The target was thymidylate synthase from Sphingomonas.

Target sequence: MARADLDTPVRRSTSAATAEIDGQLVALDINKGVCYGLNEVGTRIWGLIDAPMSARAISAILVDEYDVDQATAEEQTLDLILELLAAELAISA

Starting minibinder sequence: MTLVEQLIAEFVERMAYRLGIAEGEKPKLFDLIAEIVSDDSDEEAEERLRLMIEYLHIYNAFGN

Backbone model:
Amino acid sequence: MARADLDTPVRRSTSAATAEIDGQLVALDINKGVCYGLNEVGTRIWGLIDAPMSARAISAILVDEYDVDQATAEEQTLDLILELLAAELAISA
Amino acid sequence: MTLVEQLIAEFVERMAYRLGIAEGEKPKLFDLIAEIVSDDSDEEAEERLRLMIEYLHIYNAFGN
Repeated sequence: MARADLDTPVRRSTSAATAEIDGQLVALDINKGVCYGLNEVGTRIWGLIDAPMSARAISAILVDEYDVDQATAEEQTLDLILELLAAELAISA
Repeated sequence: MTLVEQLIAEFVERMAYRLGIAEGEKPKLFDLIAEIVSDDSDEEAEERLRLMIEYLHIYNAFGN
């Protein structure tokens, strides 16, 4: 069972160097020596978790901003959130 | 071009291809990576860059 679900608020941590290029985020996990690249949608999600926000709340915003249905937005947002938590780029708040 | 610079360029090409970053934006990505490794010795930078190339993760929501 994943530690986070659709209603778990998460926010950014300060574990990696990041920058936004052409609307996309590049993040380096210095401790693991790996790099994460997020497309424009992933970068939008990253911006929204500047303060605690759940995947469900994030998904509602994405449905309003992109041509995507709620179920797809929830699935893909939660997938990213779980990746970020595993990489310690996000923390549950 | 130094080996560090060659590795940064390789990483930039892989990242730009995977994310669809425009050709004109590649120099910005190059400069970002160069800054990230700027405090490393050449040997440390080479090792870190090889790991970054090997373990590059891409999230590409709604665009697949």

All structures and binding effects described here were computed, not measured.

The first round tested p.Leu32Phe in the binder's second helix, where leucine lay against target Ala19 and Val26. Predicted binding was much stronger, and the variant became the incumbent. Phenylalanine kept both contacts and reached target Ala17 and Thr18, probably because its broad ring covered more of this strand surface.

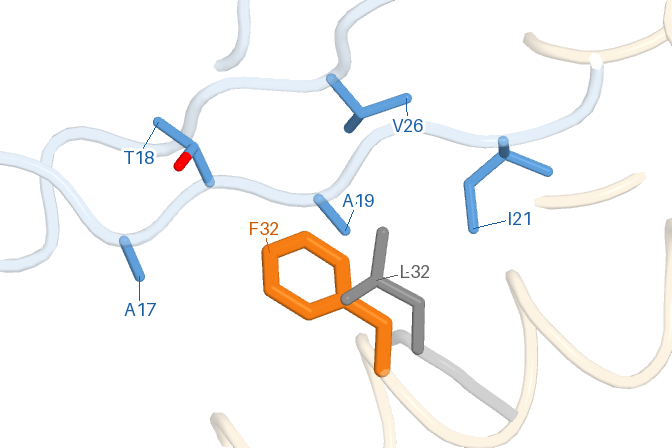
Binder p.Leu32Phe, with the old side chain gray, the new one orange, and target Ala17, Thr18, Ala19, Ile21 and Val26 blue. In every panel, a dashed line is a polar contact in that particular model; the description keeps to bonds found in a majority of the models.

Next came p.Ala61Val, in the binder's C-terminal loop. Alanine touched target Val41, and its backbone hydrogen-bonded to target Asn39. The mutation was predicted to be beneficial and was carried forward. Valine added target Gly42, Ile45 and Leu80, suggesting that it filled spare hydrophobic space between helices.

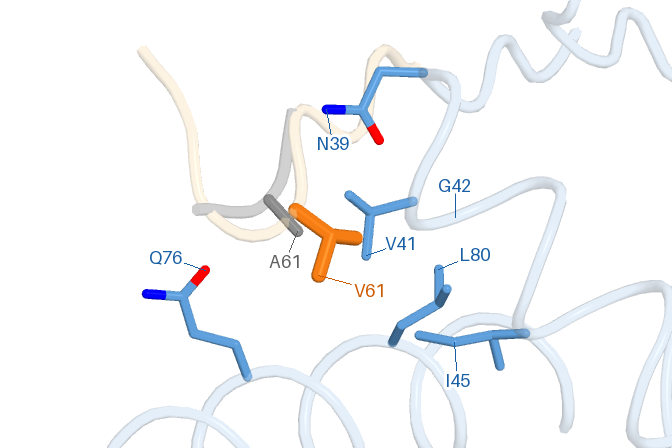
Binder p.Ala61Val beside target Asn39, Val41, Gly42, Ile45 and Leu80.

Round three introduced p.Phe32Tyr, at a ring that then contacted target Ala17, Thr18, Ala19, Val26 and Leu28. Predicted binding was weaker, so phenylalanine stayed. Tyrosine hydrogen-bonded to the target's Ala17 backbone but lost Val26 and Leu28. Accommodating the hydroxyl may have drawn the ring off its hydrophobic seat.

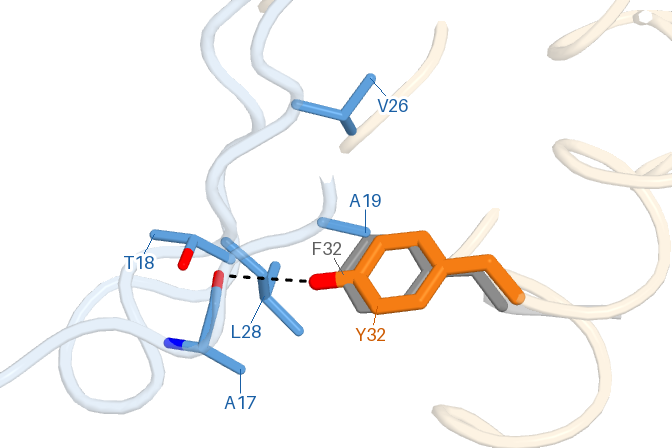
Binder p.Phe32Tyr with target Ala17, Thr18, Ala19, Val26 and Leu28.

In round four, p.Phe62Asp replaced a loop residue nestled among target Val41, Leu62, Tyr66, Val68, Ala73 and Gln76. It was predicted to be highly deleterious and was dropped. Aspartate retained only the backbone hydrogen bond to target Gln76. A short, charged side chain presumably could not replace a ring in this largely nonpolar pocket.

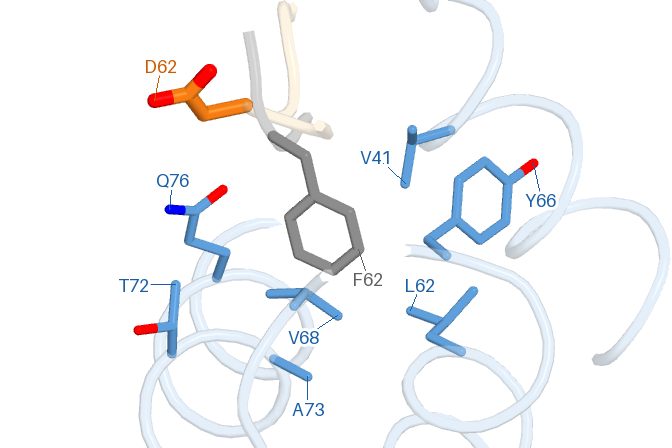
Binder p.Phe62Asp among target Val41, Leu62, Tyr66, Val68, Ala73 and Gln76.

The fifth round tried p.Ile21Tyr in the loop after the first helix, where the binder's isoleucine met the target's own Ile21. The change was predicted to be harmful, and the incumbent stood. Tyrosine kept that contact and also touched target Asp22 and Gln24, but binder Glu25 now sat near target Asp22. Repulsion between these acids may have outweighed the added contact.

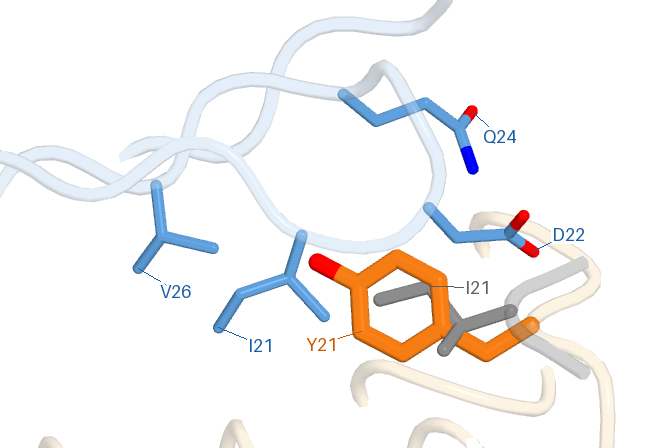
Binder p.Ile21Tyr near target Ile21, Asp22, Gln24 and Val26.

Round six made p.Ile58Ser in the binder's strand, where isoleucine rested against target Gly37. Binding was predicted to weaken, and isoleucine was retained. Serine still touched Gly37, but binder Met15, Ile36 and Leu56 lost contact with target Val26, Ile30 and Cys35, respectively. The larger hydrophobic residue may have braced the surrounding interface.

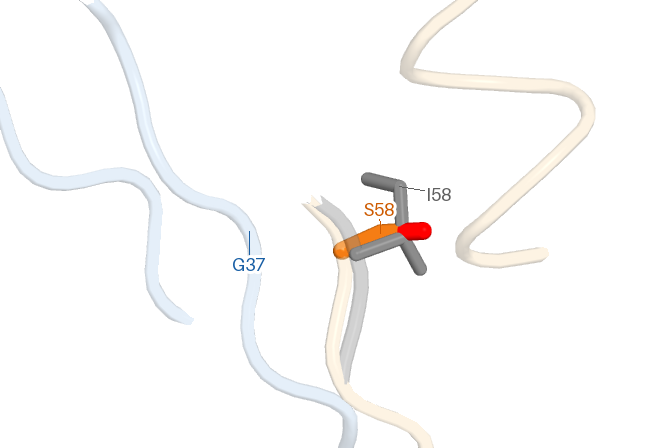
Binder p.Ile58Ser opposite target Gly37.

With p.Ile33Gln, round seven altered a second-helix residue that touched target Leu28. Predicted binding was far weaker, and the variant was discarded. It could not be placed reliably on the target, so its contacts were unknown. A polar amide might have disrupted hydrophobic packing at the interface or within the binder.

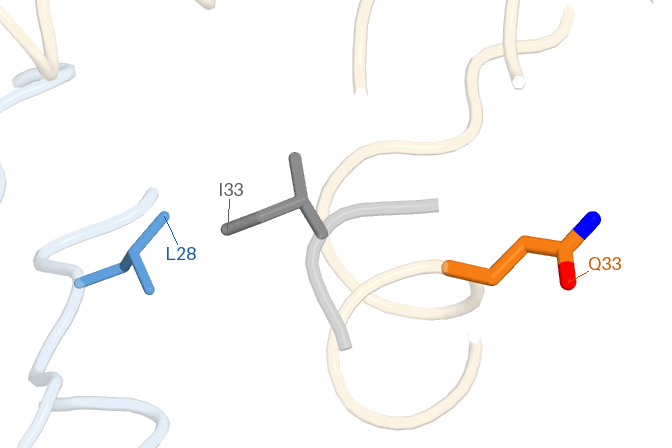
Binder p.Ile33Gln near target Leu28, with the variant superimposed on the earlier design's pose.

Round eight tested p.Leu19Gly in the first helix. Leucine contacted target Gln24, Gly37, Leu38 and Asn39, with a backbone hydrogen bond to Gln24. The mutation was predicted to be deleterious and was not kept. Glycine preserved only the hydrogen bond, and binder Met15 lost target Val26 and Gly37. Lost packing and a more flexible helix were both plausible causes.

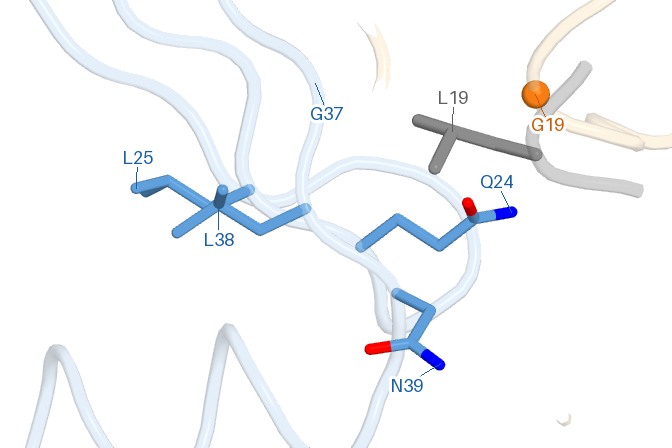
Binder p.Leu19Gly with target Gln24, Leu25, Gly37, Leu38 and Asn39.

In round nine, p.Leu29Val changed a second-helix residue that bridged target Ile21 and Val26. The incumbent remained, as predicted binding was weaker. Valine reached only target Ile21, apparently being too short to span both.

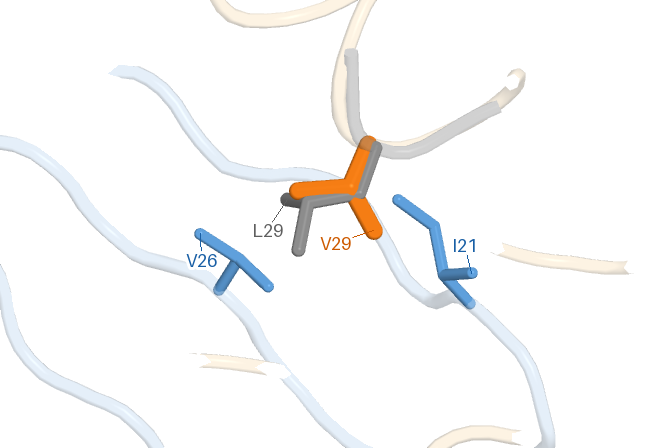
Binder p.Leu29Val beside target Ile21 and Val26.

Round ten combined p.Leu19Pro, p.Phe32Leu and p.Leu56Gly. Binder Leu19 had touched target Gln24 and Gly37 through Asn39, binder Phe32 the patch around target Ala19 and Val26, and binder Leu56 target Cys35. The set was predicted to be very harmful and was rejected. No dependable model of the complex emerged. Proline could have distorted the helix, glycine loosened the strand, and leucine undone the first round's gain, but their shares could not be separated.

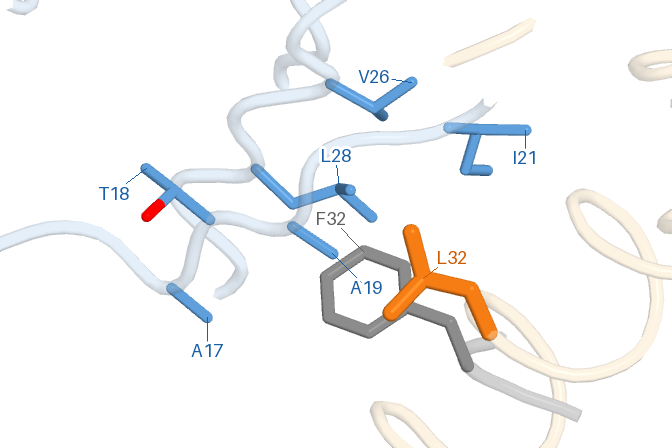
Binder p.Phe32Leu with target Ala17, Thr18, Ala19, Ile21, Val26 and Leu28.

The eleventh round brought p.Tyr59Glu to the binder's strand. Tyrosine touched target Leu80 and hydrogen-bonded to target Glu83, while its backbone paired with target Gly37 and Asn39. Weaker binding was predicted, so tyrosine stayed. Glutamate kept the pairing and touched target Tyr36, Leu38 and Leu80, but its negative charge lay near Glu83, probably turning an attraction into a repulsion.

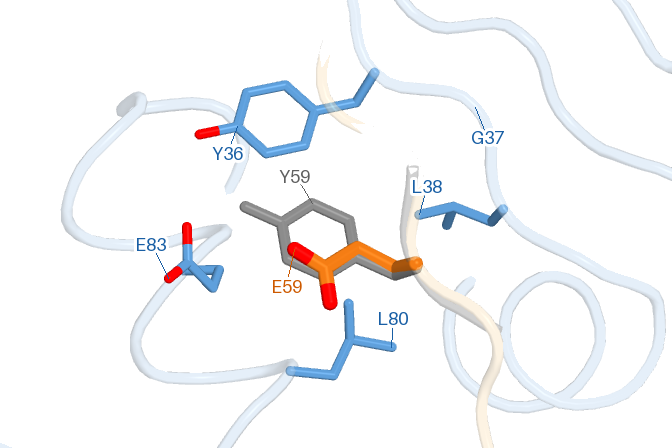
Binder p.Tyr59Glu among target Tyr36, Gly37, Leu38, Leu80 and Glu83.

Round twelve examined p.Phe11Leu in the first helix, where the ring lay against target Cys35. This was predicted to be helpful and gave a new incumbent. Leucine only grazed Cys35, while binder Met15 gained that contact and binder Ile36 reached target Ala17. Hydrogen bonds to target Gln24 and Ile30 were lost, however, so the contacts offered no clear explanation.

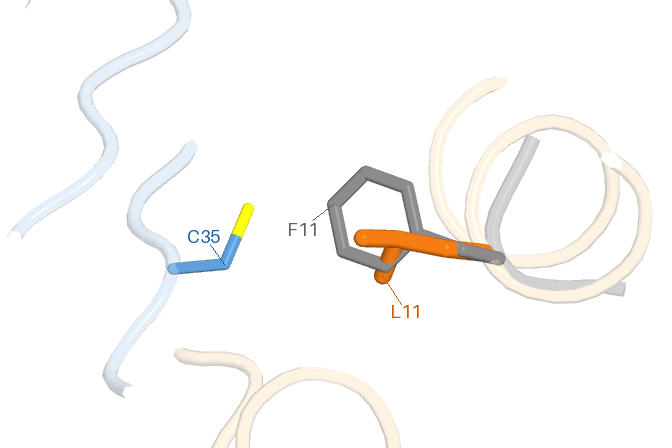
Binder p.Phe11Leu near target Cys35.

At the binder's C-terminus, p.Asn64Gln then lengthened a residue that only brushed target Asn39. The mutation was predicted to be neutral and was not adopted. Glutamine made glancing contact with target Asn39 and Val41, probably too little to matter.

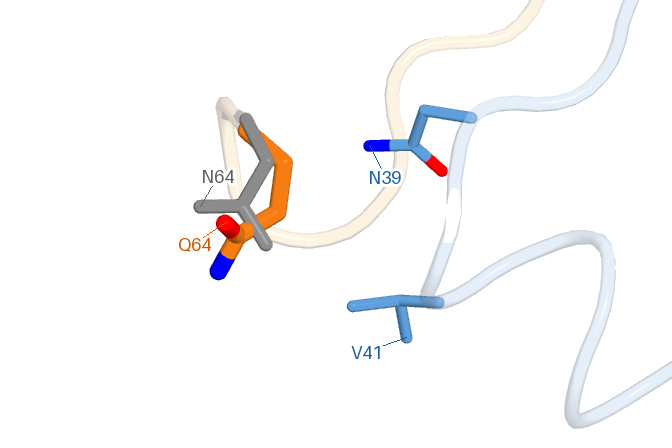
Binder p.Asn64Gln beside target Asn39 and Val41.

Round fourteen tried p.His57Arg in the strand, where histidine leaned on target Tyr36 and paired its backbone with target Cys35 and Gly37. Predicted binding was about the same, and the incumbent stood. Arginine kept these interactions and added target Val34, while binder Tyr55 lost its backbone bond to target Cys35. Backbone pairing may have mattered more at position 57 than the side chain.

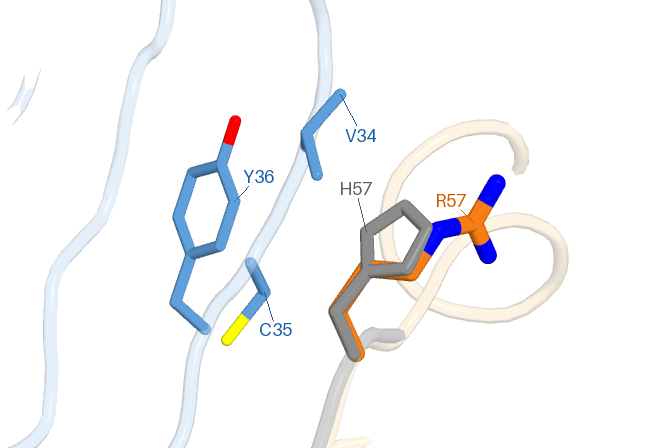
Binder p.His57Arg with target Val34, Cys35 and Tyr36.

Round fifteen joined p.Glu25Asn, p.Tyr59Ala and p.Phe62Arg. Binder Glu25 had touched target Asp22, binder Tyr59 had met target Leu38, Leu80 and Glu83, and binder Phe62 had filled the pocket around target Val41 and Tyr66. Predicted binding was much weaker, and none was kept. Asparagine gained a hydrogen bond to target Asp22, but alanine and arginine retained only backbone bonds. Losing the aromatic packing probably dominated, consistent with round four, though no mutation was isolated.

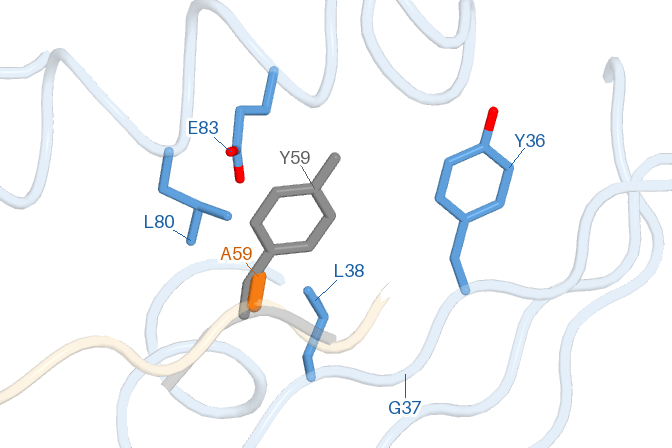
Binder p.Tyr59Ala with target Tyr36, Gly37, Leu38, Leu80 and Glu83.

Round sixteen grouped p.Met15Val, p.Ile36Val and p.Tyr55Asn. In the binder's helices, Met15 had contacted target Val26 and Cys35, and Ile36 target Ala17, Leu28 and Ile30. Binder loop residue Tyr55 had touched target Val34 and paired with the Cys35 backbone. The combination was predicted to be beneficial and became the incumbent. Binder Val15 only skimmed its former partners, Val36 lost target Ala17, and Asn55 kept the tyrosine's contacts. Binder Leu19 regained its backbone bond to target Gln24. Smaller side chains may have let the binder settle better, but no single mutation could be credited.

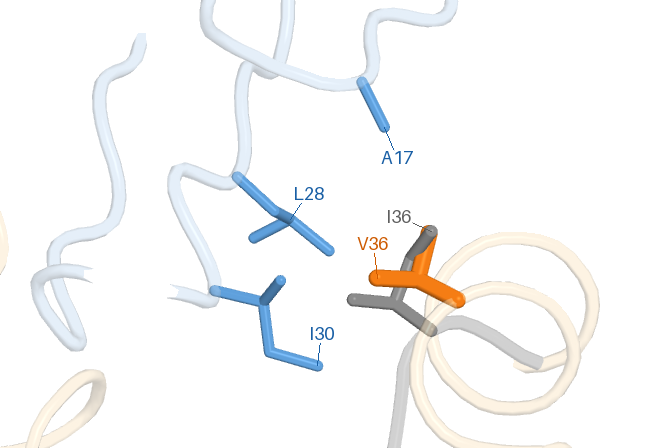
Binder p.Ile36Val near target Ala17, Leu28 and Ile30.

Round seventeen tested p.Arg48Met in the third helix, where arginine lay against target Ile30. It was predicted to be harmless but brought no gain, so arginine stayed. Methionine made the same contact, suggesting that a long side chain sufficed with or without a charge.

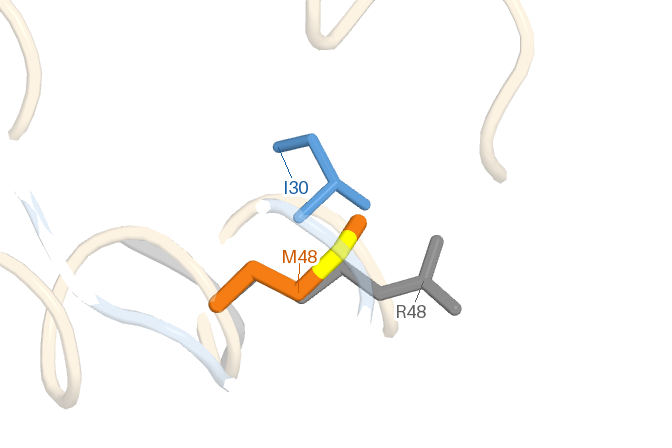
Binder p.Arg48Met beside target Ile30.

The best design overall was the incumbent from round sixteen, carrying p.Phe11Leu, p.Met15Val, p.Leu32Phe, p.Ile36Val, p.Tyr55Asn and p.Ala61Val. Its predicted binding was much stronger than the starting design's, and its interface was modelled with confidence.

Final sequence: MTLVEQLIAELVERVAYRLGIAEGEKPKLFDFIAEVVSDDSDEEAEERLRLMIENLHIYNVFGN

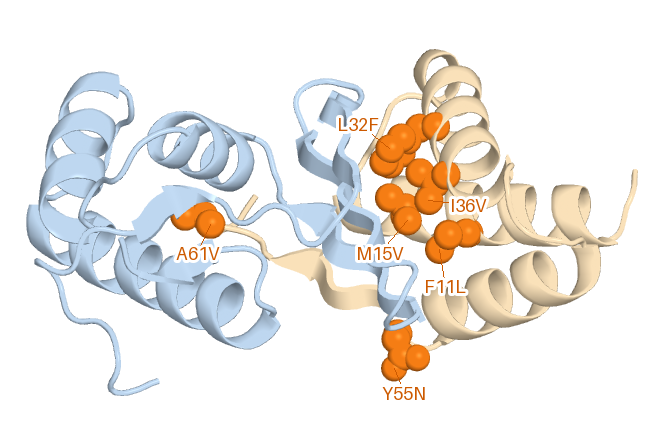
The whole final complex, with the target pale blue, the binder pale orange, and side chains that differ from the start as orange spheres.

For this target, the predictions favored a binder whose residues 55, 57 and 59 paired through their backbones with target Cys35, Gly37 and Asn39, flanked by hydrophobic packing. On one side, binder Phe62 filled a nonpolar pocket, Val61 reached target Ile45 and Leu80, and Tyr59 lay against target Leu80 and Glu83. On the other, binder Phe32 covered the target's strands, supported by the aliphatic side chains of binder Leu19, Ile21, Leu29, Ile33 and Ile58. Leucine was preferred to phenylalanine at binder position 11, while smaller residues at 15, 36 and 55 were tested only as a set. Positions 48, 57 and 64 tolerated the substitutions tried.

The predictions disfavored acidic residues at binder positions 59 and 62, polar ones at 33 and 58, shorter side chains at 19 and 29, and tyrosine at 21 or 32, even though it made new contacts there.